# A nanobody on a DUF4314 domain: reading the interface one change at a time

## The covered face

The patch of target beneath our nanobody was a mixed surface. Greasy side chains on its strands lay among many acidic ones, and nearby loops added more acids, a proline and a tryptophan. The target was a bacterial DUF4314 domain-containing protein. Nothing here was tested at the bench: the structures, and every verdict on binding, came from computer models.

Target sequence: MELEVGDSVIVKTGVVDPDFGFDIGGWQGRVKEVDDDDMVFIAWDSVTLQQMGLDLIIRCENENLDWQVMTLWQTEVEKTMSRDSKKDVISATSVLKLEIIDDPRFNAYQ

Starting nanobody sequence: QVQLQESGGGLVQAGGSLRLSCAASEHSSSILQMGWFRQAPGKEREFVAAIQKFGGSTYYADSVKGRFTISRDNAKRTQYLQMSSLKPEDTAVYYCAASDGRWPTTSESNFDYWGQGTQVTVSS

Predicted structure:
């Protein structure tokens, strides 16, 4: 499989985020960069951002993690059809950021 | 085991510039993020800057935005911190750090590998 910048991808069924143990199978995004070590840098699409859940996003915010992107092995993803636009990602991100600041679980003392 | 070695620290006058370098060992192909933290005497270590292995994502502490620039040369497994418009408040030991976590982070607890530190002293 040869991935290129701009490709839409889906995370394979059964893939788990090794840092926190979340099931990320079915998450989709766009390739931002690919390297020679078989890694891929992905920006999540708007549908994934909306499905990710405020619980996870608040946890990321409280731990200073960037929930909008992730690095995966190329073997953990497959090419797929795009299901949104970059404008959709900007809009979804803006809404989520507003929801974060109003959530009582958000720790402003970071 | 990943080993990190800082260089480029020293004494500089306020308003001056300094470039720090950090080289990672050849066993570091899994390093996904590199960064800098600093610790002034009597203070907790604080985040300064970080860069993803993929050069499009950089992160900066508010106190250094616009003055410091982080960059990375993946072929040399080296990151650089270009410090400009230095202030006495920037005086600290600067530590190179690295993470193999898949989420970009600015949190000290998520960096797994650390250098021994290099002193930066900014005189007024």
């Amino acid at each position: 499989m040869e991935l290129e910048v701009g490709d839409s991808v889906i995370v394979k069924t059964g893939v788990v985020d090794p840092d926190f143990g979340f099931d990320i199978g079915g998450w989709q995004g766009r390739v931002k960069e690919v390297d020679d070590d078989d890694m891929v840098f992905i920006a999540w699409d708007s549908v994934t951002l909306q499905q990710m859940g405020l619980d996870l996003i608040i946890r990321c915010e409280n731990e200073n993690l960037d929930w909008q992107v992730m690095t995966l092995w190329q073997t953990e993803v497959e090419k797929t059809m795009s299901r949104d636009s970059k404008k959709d990602v900007i809009s979804a991100t803006s809404v989520l950021k507003l929801e974060i600041i109003d959530d009582p679980r958000f720790n402003a003392y970071q | 085991q990943v080993q990190l070695q800082e260089s480029g620290g020293g004494l500089v006058q306020a308003g001056g510039s300094l470039r720090l370098s950090c080289a990672a060992s050849e066993h570091s192909s899994s390093i996904l993020q590199m960064g800098w933290f600093r610790q002034a005497p009597g203070k907790e270590r604080e985040f300064v800057a970080a860069i993803q292995k993929f050069g499009g994502s950089t992160y900066y502490a508010d106190s250094v935005k616009g003055r410091f620039t982080i960059s990375r040369d993946n072929a040399k497994r080296t990151q650089y911190l270009q410090m400009s418009s230095l202030k006495p408040e920037d005086t600290a030991v600067y530590y190179c750090a690295a993470s193999d976590g898949r989420w970009p982070t600015t949190s000290e607890s998520n960096f797994d590998y650390w250098g021994q530190g290099t002193q930066v002293t900014v005189s007024s």

Residues are numbered in order along each chain as shown.

The starting nanobody touched the target through all three of its variable loops. In CDR1, Leu32 lay against the target's Met39 and Thr71. In CDR2, Phe54 covered a strand patch from Glu33 to Phe41, Lys53 formed salt bridges with Asp35 and Asp37, and Tyr59 hydrogen-bonded to Asp66. In CDR3, Arg102 formed a salt bridge with Glu76, Trp103 sat among Asp17, Trp27, Trp67 and Met70, and Pro104 rested on Phe41 and Val69. This was our first parent.

## Across the three loops

The first mutant was Gly55Ser/Gly101Asp/Ser107Tyr, and it was a far poorer predicted binder than the parent. In the parent these were marginal positions: Gly55 grazed the target's Glu33, Gly101 grazed Asp19, and Ser107 grazed Glu63 and Asn64. The model could not place the mutant reliably, so there were no new contacts to read. Asp101 would have put a negative charge near the negative Asp19, which may have hurt, but the three changes cannot be separated. The parent stayed.

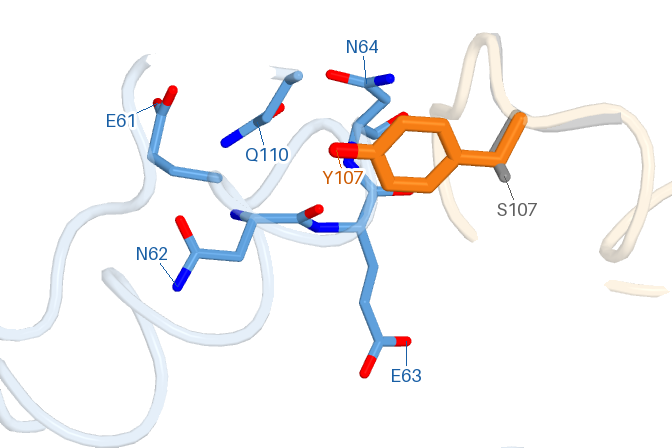
Close-up of Ser107Tyr laid onto the parent's pose, with the old side chain gray, the new one orange, and target residues including Glu63 and Asn64 blue. These views use one predicted model apiece and draw its polar contacts as dashes; only those that persist from model to model count as bonds in the text.

Next came Leu32Arg/Phe54Trp/Ser57Ala, on the same parent. As a predicted binder it was roughly the parent's equal. Arg32 still touched Met39 and Thr71, and Ala57 still touched Phe41. Trp54 was the real shift: it left the greasy strand residues and rested only on Asp35 and Asp36. Elsewhere, Lys53 lost its salt bridge with Asp35, while the side chain of Arg102 gained a hydrogen bond to the backbone of Val16 as its own backbone let go of Asp19. These gains and losses perhaps cancelled out. The parent was kept.

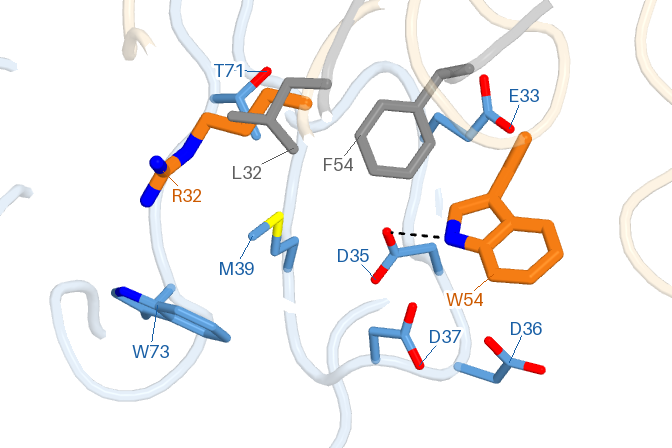
Close-up of Phe54Trp and Leu32Arg, with target residues including Asp35, Asp36, Met39 and Thr71.

The mutant Leu32Pro/Arg102Gly/Thr105Asn was a far poorer predicted binder. In the parent, Leu32 covered Met39 and Thr71, the side chain of Thr105 hydrogen-bonded to the backbone of Asn64, and Arg102 combined its Glu76 salt bridge with packing on Pro18, Met70, Thr71 and Leu72. No trustworthy pose emerged for the mutant. Glycine has no side chain to reach Glu76, a likely part of the trouble, though the other two changes may share the blame. The parent carried on unchanged.

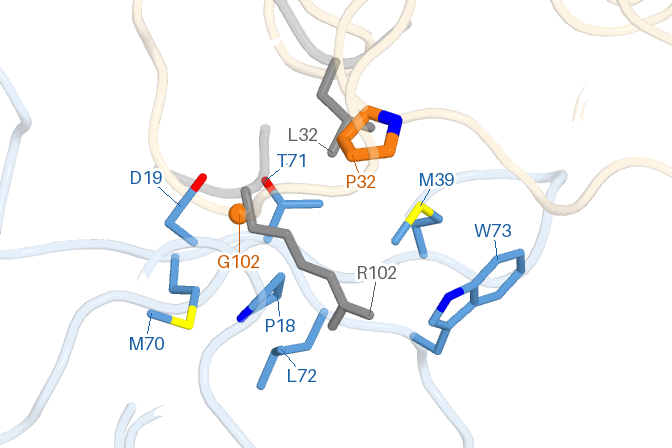
Close-up of Arg102Gly and Leu32Pro, with target residues including Pro18, Met39, Met70 and Thr71.

## The CDR2 lysine and a CDR3 threonine

Lys53Arg, a single change, left the predicted binding about where it was. Lysine had paired with both Asp35 and Asp37; arginine kept only Asp35. Arg102 also lost its packing on Thr71, while the binder's Asn110 gained a side-chain hydrogen bond to the backbone of Glu63. Both residues carry a positive charge, which probably explains why an acidic corner accepted either. The parent, with its lysine, stayed in place.

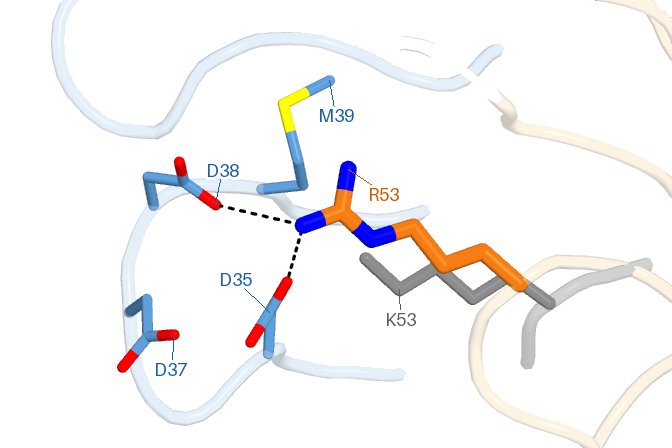
Close-up of Lys53Arg, with target residues including Asp35 and Asp37.

Then Thr106Ala, also alone: a far poorer predicted binder. Thr106 had met the target's Asn64 through a hydrogen bond between the two backbones. Alanine has a backbone too, so that contact by itself does not explain so large a drop, and the mutant had no dependable pose to consult. The threonine remained in the parent.

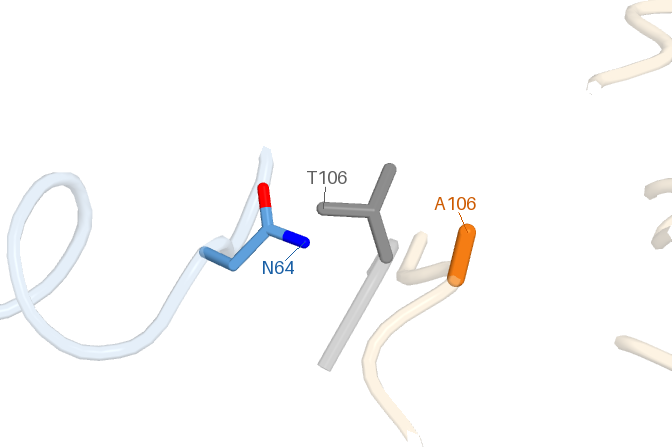
Close-up of Thr106Ala, with the target's Asn64.

## The tip of CDR3

Ser29Trp/Gly55Asp/Pro104Ser fared far worse than the parent in predicted binding. Ser29 had only brushed Asp37, and Gly55 only Glu33. Pro104 did more, resting on Phe41, Asp66 and Val69 and sharing a backbone hydrogen bond with Asp66. The mutant's pose was too uncertain to interpret. An aspartate at position 55 would have brought like charge towards Glu33, one plausible cost among three inseparable changes. Again, the parent was retained.

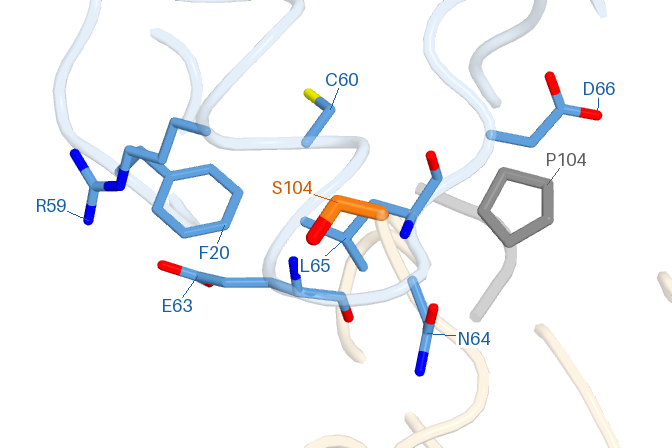
Close-up of Pro104Ser laid onto the parent's pose, with target residues including Asn64, Leu65 and Asp66.

Arg102Gln gave us the arginine position in isolation, and the mutant was a far poorer predicted binder. The arginine had paired with Glu76, packed on Pro18, Met70, Thr71 and Leu72, and hydrogen-bonded through its backbone to Asp19 and Thr71. Glutamine is polar but uncharged, so it could not have kept the salt bridge, and that is the likeliest reason for the fall. The model gave no firm placement to check this against. Arg102 stayed.

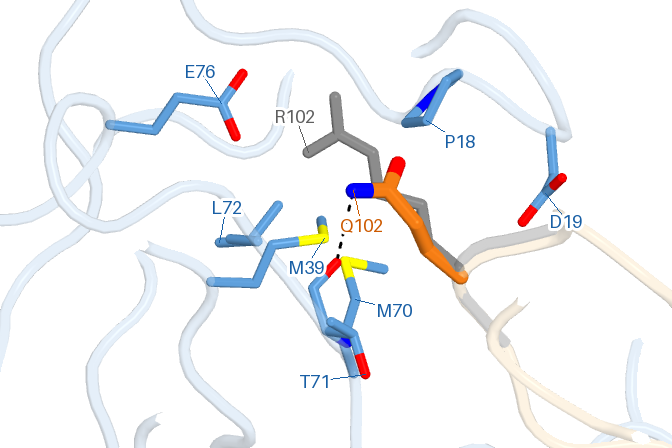
Close-up of Arg102Gln, with target residues including Pro18, Met70, Thr71 and Glu76.

In Ser29Gln/Arg102Lys/Pro104Val, two of the changes were conservative, yet this was a far poorer predicted binder too. Lysine kept the positive charge facing Glu76, and valine kept a greasy side chain near Phe41 and Val69. The parent's contacts therefore do not tell us what failed, and the mutant could not be confidently placed. With three changes at once, none can be singled out. The parent held its place.

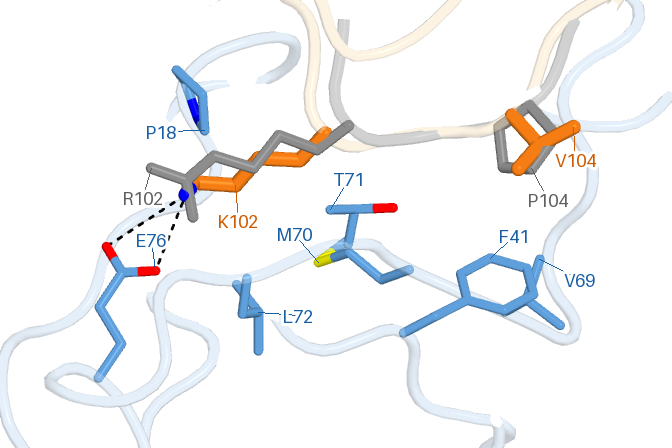
Close-up of Arg102Lys and Pro104Val, with target residues including Phe41, Val69, Met70 and Glu76.

Pro104Lys stood alone, and it was a poorer predicted binder, though not among the collapses. This time there was a pose to read. Lys104 kept the backbone hydrogen bond with Asp66 and added a salt bridge to it, but lost Phe41 and Val69. Around it, Tyr59 dropped its hydrogen bond to Asp66, Gln52 left Phe41, and Phe54 left Val40. Trp103 gained contact with Asp66, and Thr105 with Leu65. The new charge pair apparently did not repay the lost greasy contact. Proline stayed in the parent.

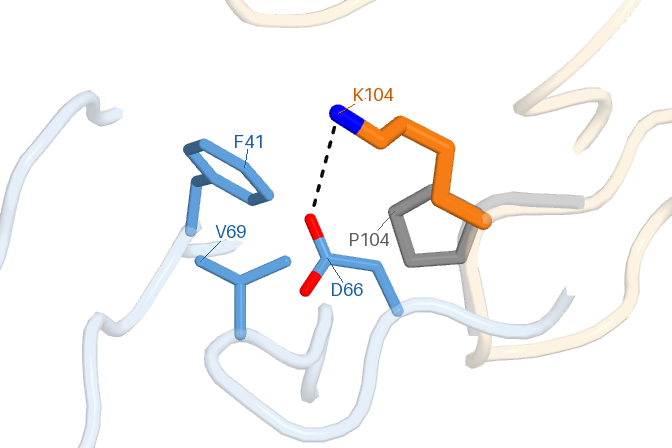
Close-up of Pro104Lys, with the target's Phe41, Asp66 and Val69.

Arg102Leu/Thr106Ser/Ser107Asp was another far poorer predicted binder. It altered the arginine that faced Glu76, the threonine whose backbone met Asn64, and the serine that skimmed Glu63 and Asn64. Leucine, being uncharged, could not pair with Glu76, which probably mattered; the shares of the other two are unknown, since the pose was unreliable. The parent went forward as before.

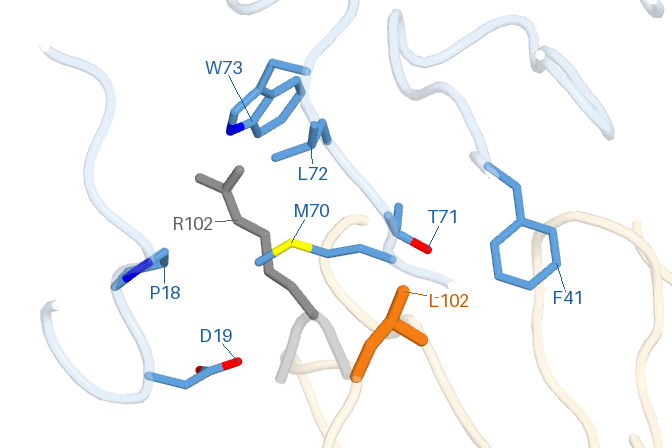
Close-up of Arg102Leu laid onto the parent's pose, with target residues including Pro18, Asp19, Met70 and Thr71.

## Beside Asp19 and Phe20

Gly101Leu was a better predicted binder, and it became the new parent. The glycine had barely met Asp19. Leu101 lay against both Asp19 and Phe20, and the added greasy surface beside that phenylalanine is a reasonable explanation for the gain.

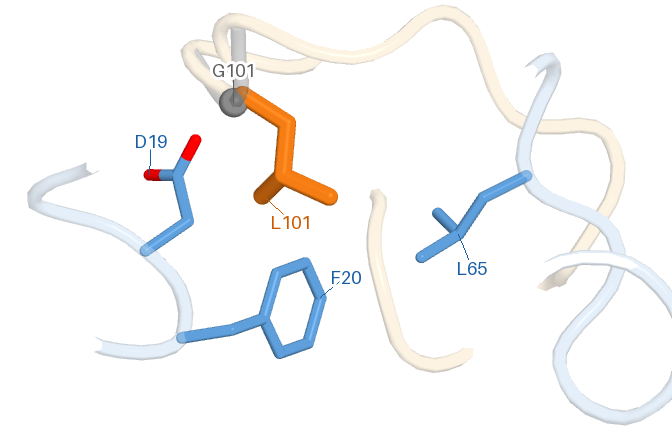
Close-up of Gly101Leu, with the target's Asp19, Phe20 and Leu65.

On this parent came Ser29Thr/Arg102Lys/Thr106Phe, a far poorer predicted binder. Here Ser29 packed on Asp37, and the side chain of Arg102 hydrogen-bonded to the backbone of Thr71 as well as pairing with Glu76. Thr106 still met Asn64 backbone to backbone. The mutant settled into no credible pose, so the contacts leave the cause open, and the three changes remain tangled. The Leu101 parent stood.

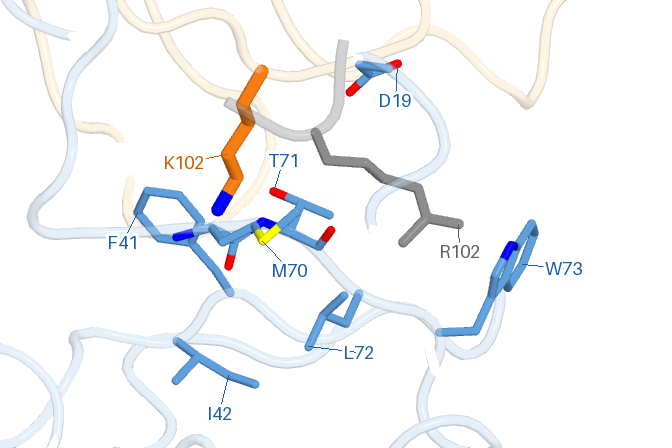
Close-up of Arg102Lys laid onto the parent's pose, with target residues including Asp19, Met70, Thr71 and Leu72.

## The CDR2 patch over Phe41

Phe54Ile/Ser57Ile/Asp100Asn was a better predicted binder and replaced the parent. Ile54 kept the patch from Glu33 through Val34, Asp35, Met39 and Val40 to Phe41, giving up only Thr71. Ile57 held Phe41 and added Glu33, while Asn100 grazed Asp19 just as the aspartate had. Gln52 lost its touch on Phe41. The extra greasy surface at position 57 may have helped, but the credit belongs to the three changes together.

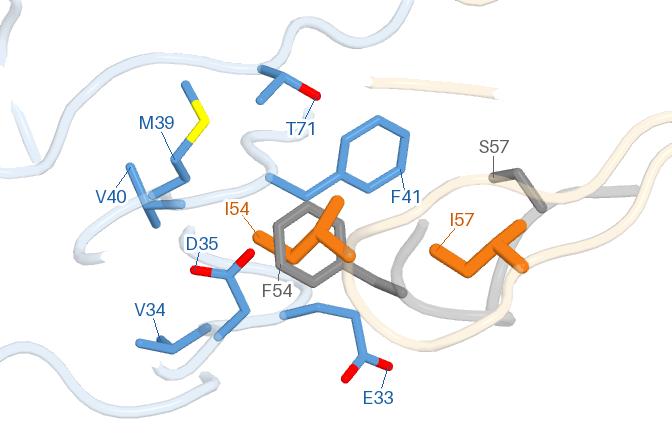
Close-up of Phe54Ile and Ser57Ile, with target residues including Glu33, Val34, Met39, Val40 and Phe41.

Ile54Tyr/Arg102Leu/Ser107Asn was then a far poorer predicted binder than this parent, and its pose could be read. Tyr54 gained a hydrogen bond to Asp35 but lost Val34, Val40 and Phe41. Leu102 kept its backbone hydrogen bonds to Asp19 and Thr71, yet lost the salt bridge with Glu76 and the side-chain bond to Thr71. Asn107 grazed the same residues as before, while Leu32 left Met39 and Pro104 left Phe41. The missing charge pair is a likely contributor, not a proven sole cause. The parent was unchanged.

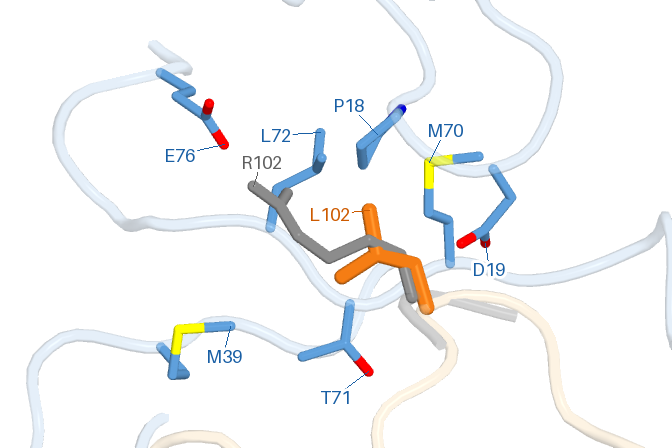
Close-up of Arg102Leu, with target residues including Pro18, Asp19, Met70, Thr71 and Glu76.

Arg102Pro, by itself, was also a far poorer predicted binder. Proline has no charge to offer Glu76, and the loss of that pairing probably counted heavily. No reliable pose was available to show what became of the neighbouring contacts. The arginine, and the parent with it, stayed.

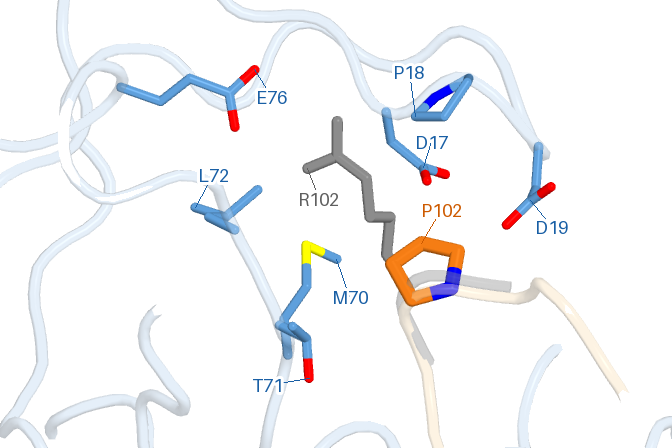
Close-up of Arg102Pro, with target residues including Asp17, Pro18, Asp19, Thr71 and Glu76.

With Ile54Val, a single change, the mutant was a better predicted binder and became the parent. Valine touched exactly the residues isoleucine had: Glu33, Val34, Asp35, Met39, Val40 and Phe41. The only listed loss was Arg102's packing on Thr71. The contacts, then, do not explain the gain; a slightly smaller side chain may simply have suited the patch.

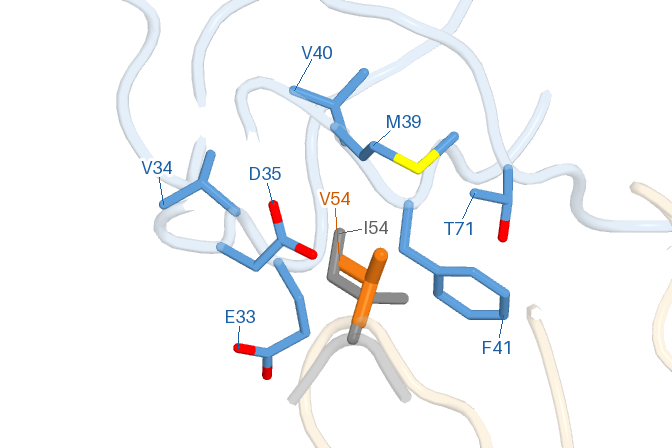
Close-up of Ile54Val, with target residues including Glu33, Val34, Met39, Val40 and Phe41.

## The assembled design

That last parent was the overall best, and a far better predicted binder than the starting nanobody. It carried Phe54Val, Ser57Ile, Asp100Asn and Gly101Leu.

Final nanobody sequence: QVQLQESGGGLVQAGGSLRLSCAASEHSSSILQMGWFRQAPGKEREFVAAIQKVGGITYYADSVKGRFTISRDNAKRTQYLQMSSLKPEDTAVYYCAASNLRWPTTSESNFDYWGQGTQVTVSS

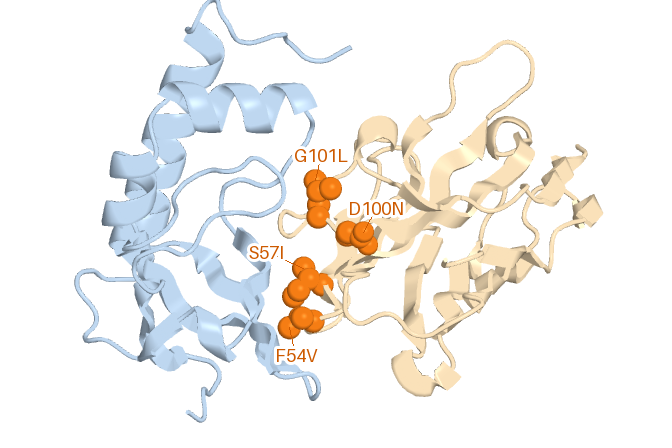
The whole final complex, with the target pale blue, the binder pale orange, and the side chains that differ from the start shown as orange spheres.

## What this target wants from a binder

The predictions favor a binder that meets the acids with positive charge and the strands with compact, greasy side chains.

Position 102 is the clearest case. Arginine faces Glu76 there, and the predictions favor leaving it alone: glutamine and proline each failed badly as single changes. Glycine, leucine and lysine failed too, but always in company, so the verdict on lysine is less certain.

At position 54, a compact aliphatic side chain is favored over the Val34, Met39, Val40 and Phe41 patch. Valine beat isoleucine in a direct comparison. Tryptophan and tyrosine both lost much of that patch, though each was tried alongside other changes. Isoleucine at 57 looks compatible with Phe41, but was never tested alone.

At position 101, leucine is favored beside Asp19 and Phe20. An aspartate there is best avoided, with the caution that it was tried only in a group.

Position 104 favors proline against Phe41 and Val69; lysine alone was poorer, even with a salt bridge to Asp66. Position 106 favors threonine, since even alanine was costly, for reasons the contacts do not reveal. Position 53 needs a positive charge near Asp35 and Asp37, as far as these predictions go: lysine and arginine served about equally, and nothing uncharged was tried.

Positions 29, 55, 105 and 107 changed only in groups that did badly, so they remain open questions.